Target, an EVE domain-containing protein from Eubacteriales: MRKFLTPFNINKYDAISAYNSLDEIDWTIRTKMKVGDEVYFYCSNPIQKVLMKGVVTKAEVTFDEMIDDSKFYKNEKDVKVDNGRNYIRIKILNIYSKDKSDLLTFEYLKDNGLKGYIQSAQMLDKNKELYDYINKVDNM

Starting binder, a 75-residue minibinder: MKLSEADRKYAYRRYAKVLEAFVAEGRPEKGAKIVAVLLANMDDPDKLERNLEKIGVSDEDMDEVADILAEAQVD

Here is the predicted structure of the unmutated complex.
């Protein structure tokens, strides 16, 4: 089981509302993930916090199999289309309270092992200090 | 937010792994263009993807870059 930190854009897709309505969502994450991998979702600008944790339940979801989440997109143009790509199905495990997410800001992550920016998915297995911090906050 | 010198050095070393992979595949010029876009878009994942598309980087190559960066570990 691997652990990933990955960015998402809440201004294009309201993932919080989506996970409050749906237990699983199919993501267009480019990094190859496997069933059982855990994903920490970092919301990019303007929020700049880790807001959610999920677990991969299916690694190669086709367009025909995907869960309809179209109503959670801000713009219809950004809704998923059939372009031959597979999706990653991720079940929600935690949507963090304000108390927890306020400890998972970009600045707190930088103080606790994050290097550079969160530009794309990264394996937390490769950054024990950062993972230990995120896991500590997660288990509070 | 401005990156420290240590953060910039970390980014350069990770992006060097992307260039090394493309060089090994016989595509050094594409690798160099990708790294330039990575450097220019360190803080904006949405702009990164759009700018890679603008220089003709395929979905397959973007997936390769993402996999390399996800596993990249440097001190």

The site centres on a target loop running from K115 to Q119, which the binder meets with its N-terminus, first helix and residues 38 to 48. The binder's fourth helix lies across a basic patch formed by the target's R30, K32 and R85, then reaches target M123. All structures and changes in binding described here come from computation, not measurement. Mutations are always in the binder, and the baseline is the best design so far, initially the starting sequence.

E49W + D75Y performs on a par with the baseline in silico and is set aside. In the third helix, E49 forms a salt bridge with target R30, whereas tryptophan packs against that arginine, perhaps compensating for the lost charge pair. Position 75 only grazes target K115 in either form.

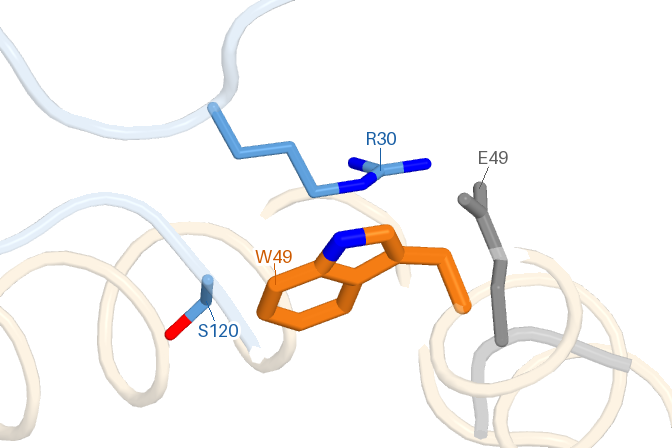
E49W beside target R30 and S120, with the old side chain gray, the new one orange and target residues blue. The close-ups each come from a single predicted structure, whose polar contacts are dashed; the description keeps to bonds found in a majority of the models.

K30V + A66G outperforms the baseline in silico and replaces it. Binder position 30, in the second helix, has no stable target contact before or after. In the fourth helix, glycine gives up most of alanine's packing on target R30. Neighbouring D67 stops packing on target K32 but gains hydrogen bonds to target T31 and the R30 backbone. Removing the methyl group may let the helix settle closer, although the pair does not separate this from an indirect effect of valine.

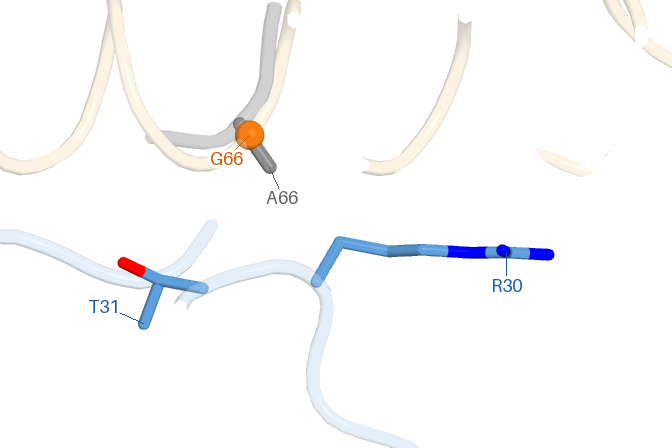
A66G with target R30 and T31.

M1L + E71D leaves predicted binding about the same and is not kept. The N-terminal methionine rests on target Y117, while leucine packs on target F106 and E107 and makes a backbone hydrogen bond to Y117. Aspartate at 71 packs on target M123 as glutamate does. Extra contacts need not bring a net gain.

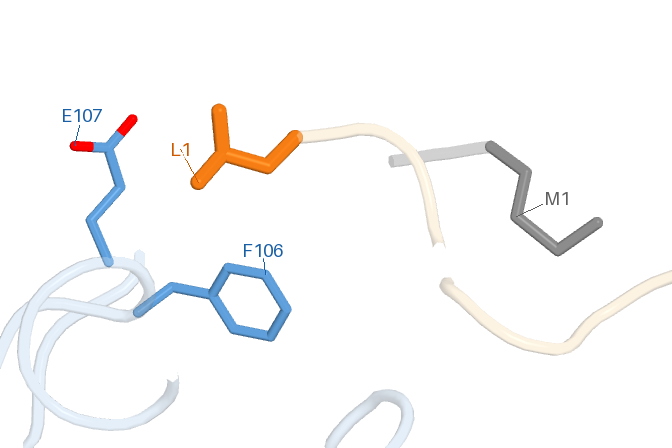
M1L near target F106 and E107, with the old binder laid onto the new pose.

A16G + D43N also ties in silico, so the baseline stands. Position 16, in the first helix, has no lasting contact with the target. Loop residue 43 lies against target Y117 as either acid or amide, suggesting that its charge matters little.

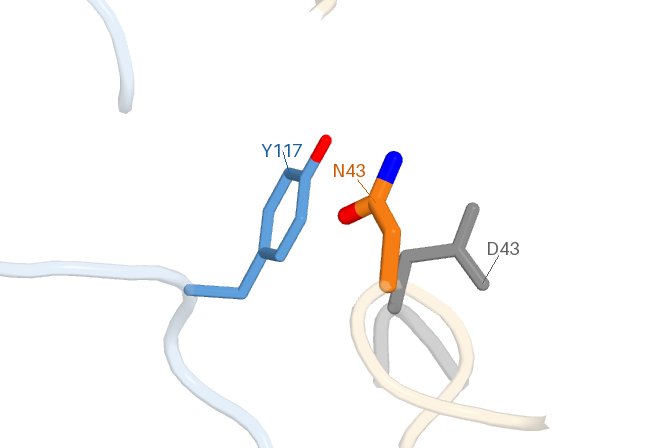
D43N beside target Y117.

L3I + L69Y underperforms in silico and is dropped. L3 packs on target G116 and Y117, but isoleucine retains only Y117. In the fourth helix, L69 hardly reaches the target, whereas tyrosine packs on target Q119 and S120 and hydrogen-bonds to the backbone of Y117 and Q119. Branching near the backbone may spoil the fit at position 3, or the tyrosine may cost more to accommodate than its bonds repay.

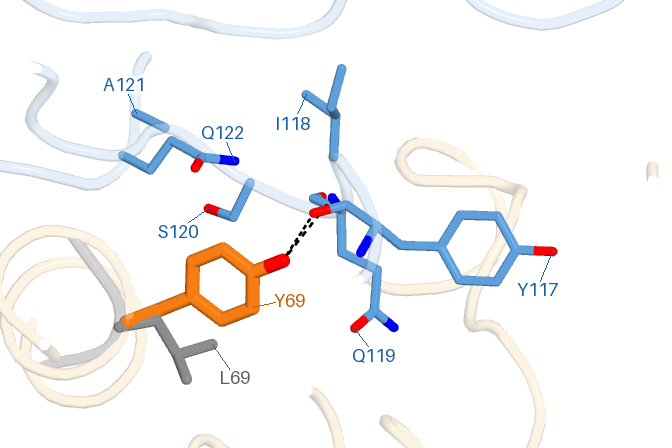
L69Y along target residues Y117 to Q122.

With D43A + D63A, the design again underperforms in silico and is discarded. Alanine at 43 still packs on target Y117, but alanine at 63 cannot make aspartate's salt bridges to target R30 and R85. Binder D59 picks up a bridge to R85, yet both D59 and D67 lose backbone hydrogen bonds with R30. Removing an acid from between the arginines is the likelier cause.

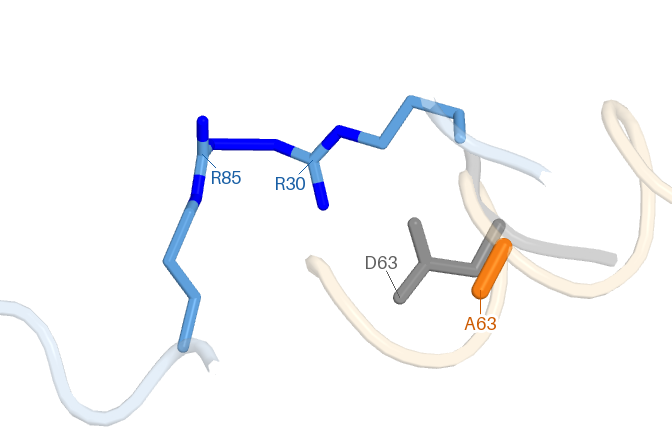
D63A with target R30 and R85.

D43N + G66A matches the baseline in silico without displacing it. Asparagine again preserves the contact with target Y117. Restoring alanine at 66 recovers packing on target R30, while D67 trades its bonds to target R30 and T31 for packing on K32. The two arrangements appear comparable, which weakens the case for glycine and hints that K30V contributes to the earlier gain, for reasons the contacts do not show.

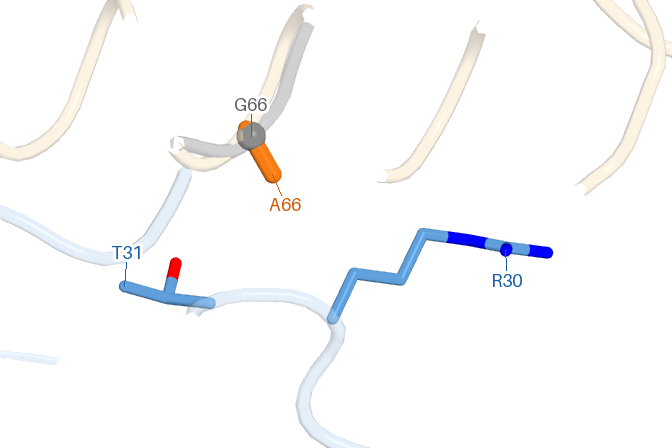
G66A with target R30 and T31.

L3V + L38R underperforms the baseline in silico and is not retained. Valine, like isoleucine, keeps target Y117 but loses G116. Arginine at 38, in the second helix, preserves leucine's backbone hydrogen bond to target Q119, but nearby P45 loses its packing on target P7 and Q119, and D46 its packing on N9. Either mutation could be responsible, though the repeated loss at G116 suggests that leucine's shape suits position 3.

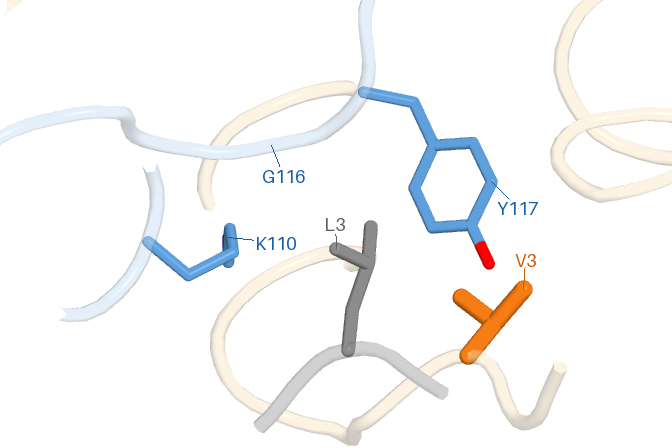
L3V near target K110, G116 and Y117.

For Y15K + D43E, the in silico result is a draw, and the baseline is unchanged. Lysine takes over the hydrogen bond from the first helix to target Q119, so an aromatic ring seems dispensable there. Glutamate at 43 lies on target Y117, like every residue tried in that position.

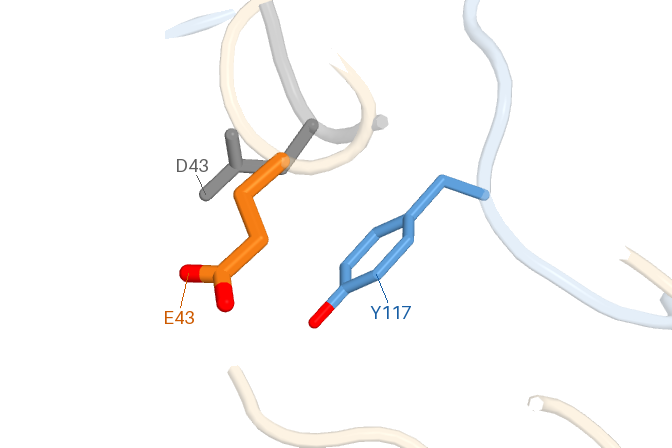
D43E beside target Y117.

L69E + A70Q underperforms by a wide margin in silico and is abandoned. In the baseline, L69 skims target S120 and A121, while A70 packs on target T31 and makes a backbone hydrogen bond with M123. The variant cannot be placed reliably, so its contacts are unknown. Glutamine may crowd the space that alanine fills, or a charge at 69 may disturb the helix's packing.

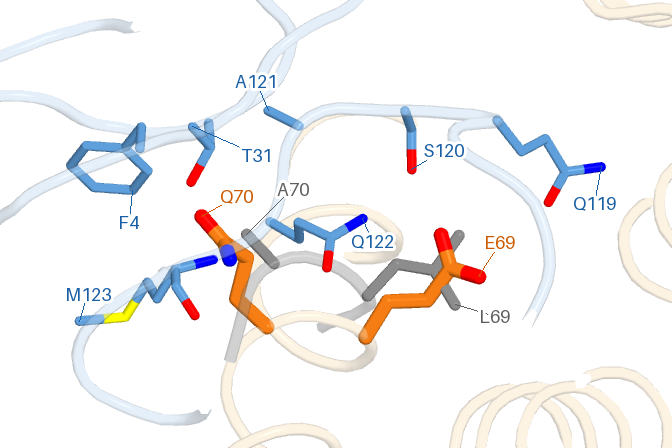
L69E + A70Q laid onto the earlier design's pose, near target F4, T31 and Q119 to M123.

M1Q + L48T outperforms in silico and becomes the baseline, joining K30V and A66G. Where methionine packs on target Y117, glutamine packs on target F106 and makes a backbone hydrogen bond to Y117. In the third helix, threonine keeps leucine's packing on target Q119 and adds a hydrogen bond to it. A small hydroxyl-bearing side chain plausibly suits that polar amide better than hydrocarbon alone, though the two mutations are not tested separately.

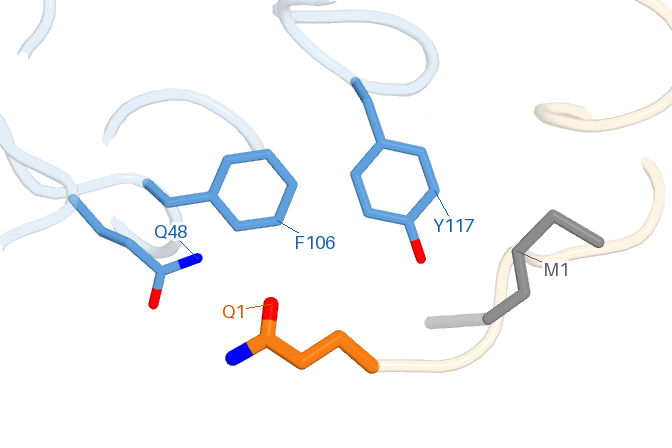
M1Q near target Q48, F106 and Y117, with the old binder laid onto the new pose.

Y10E + E71W runs level with this baseline in silico and is not adopted. Glutamate at 10 packs on target K115 just as tyrosine does. Tryptophan at 71 keeps the contact with target M123 and exchanges a salt bridge to target R2 for packing against it, apparently an even trade.

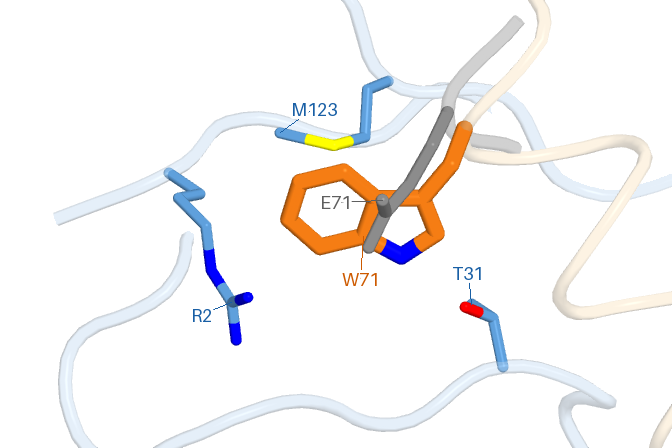
E71W with target R2, T31 and M123.

D59Y + D67T underperforms in silico, leaving the baseline in place. D59 holds target R30 through a salt bridge and a backbone hydrogen bond, whereas tyrosine lies against target N83, G84 and R85. Threonine at 67 keeps the bond to the target's K32 backbone but loses those to R30 and T31. Farther off, binder L38 and N41 lose their backbone bonds to target Q119. Taking both acids from the basic patch probably loosens the fourth helix and shifts the wider interface.

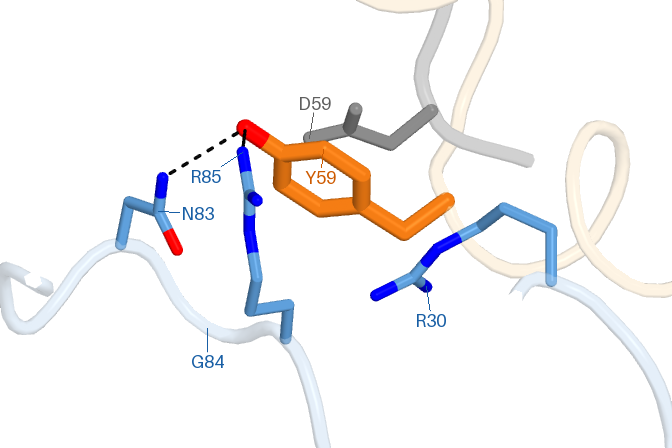
D59Y with target R30, N83, G84 and R85.

P45L + A70Y underperforms severely in silico and is also dropped. Leucine at 45, in the third helix, gains packing on target F8 and N9 but loses proline's contact with Q119. Tyrosine at 70 spreads over target F4, T31, Q122 and M123, and the backbone bond to M123 disappears. Binder L38, N41 and T48 all lose their hydrogen bonds to target Q119. The added bulk seems to lever the binder out of position, and both designs that enlarge A70 fare much worse, though each carries another mutation.

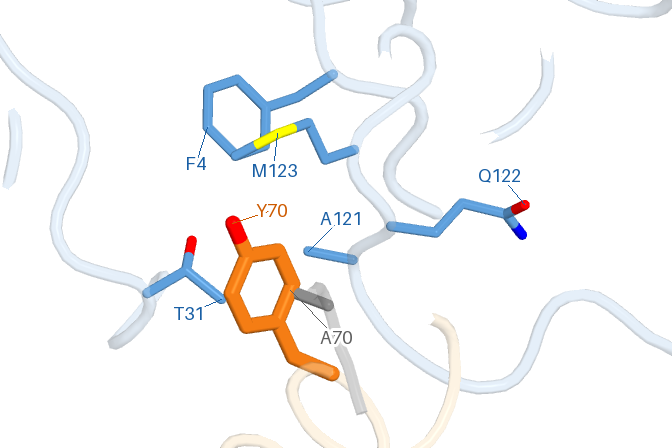
A70Y with target F4, T31 and A121 to M123.

Q1M + D67E holds even in silico and is not carried forward. Methionine keeps the backbone bond to target Y117 but loses glutamine's packing on F106. Unlike threonine, glutamate at 67 preserves the hydrogen bonds to target R30, T31 and K32, so either acid appears to serve.

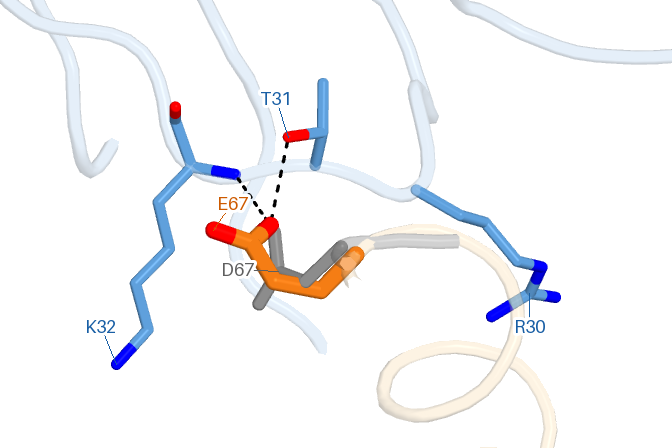
D67E with target R30, T31 and K32.

Q1M + M42Q likewise neither outperforms nor underperforms in silico, and the baseline stays. Methionine here keeps the bond to target Y117 and packs on F106, E107 and K110, while loop residue 42 rests on Y117 in either form. Since restoring M1 costs little in both pairings, L48T is the more probable source of the gain from M1Q + L48T.

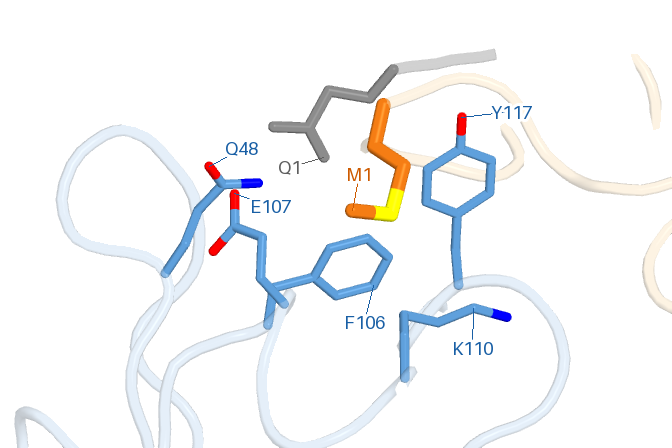
Q1M near target F106, E107, K110 and Y117.

The best design overall carries M1Q + K30V + A66G + L48T. It far outperforms the starting binder in silico, and its interface is modelled with confidence.

Final sequence: QKLSEADRKYAYRRYAKVLEAFVAEGRPEVGAKIVAVLLANMDDPDKTERNLEKIGVSDEDMDEVGDILAEAQVD

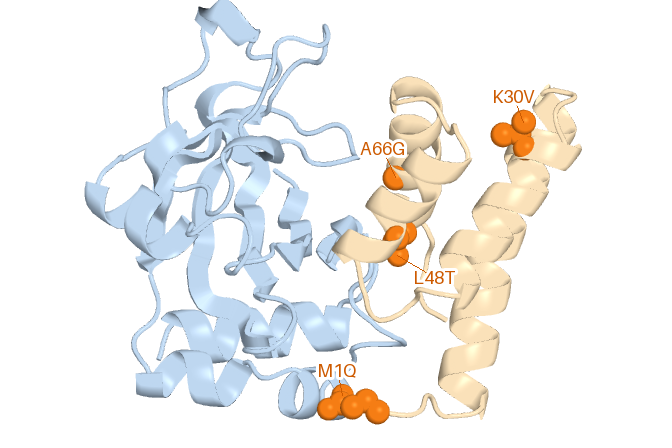
The final complex, with the target pale blue, the binder pale orange and side chains that differ from the start as orange spheres.

The predictions favor a binder that holds both the target's K115 to Q119 loop and its basic patch. At the loop, they favor leucine at 3 against target G116 and Y117, with D7 pairing with target K110. Target Q119 is best surrounded by backbone bonds from positions 38 and 41, proline at 45, a hydrogen-bonding side chain at 15 and threonine at 48. At the patch, they favor acids at 59, 63 and 67, glycine or alanine at 66, and alanine at 70 with its backbone bonded to target M123. Valine at binder position 30 accompanies a gain without a steady contact, while positions 1, 10, 42, 43, 49 and 71 tolerate the substitutions tried. Since mutations come in pairs, these preferences are inferences, but the changes to avoid appear to be beta-branching at 3, loss of the acids facing target R30, replacement of L38 or L69, and added bulk at 45 or 70.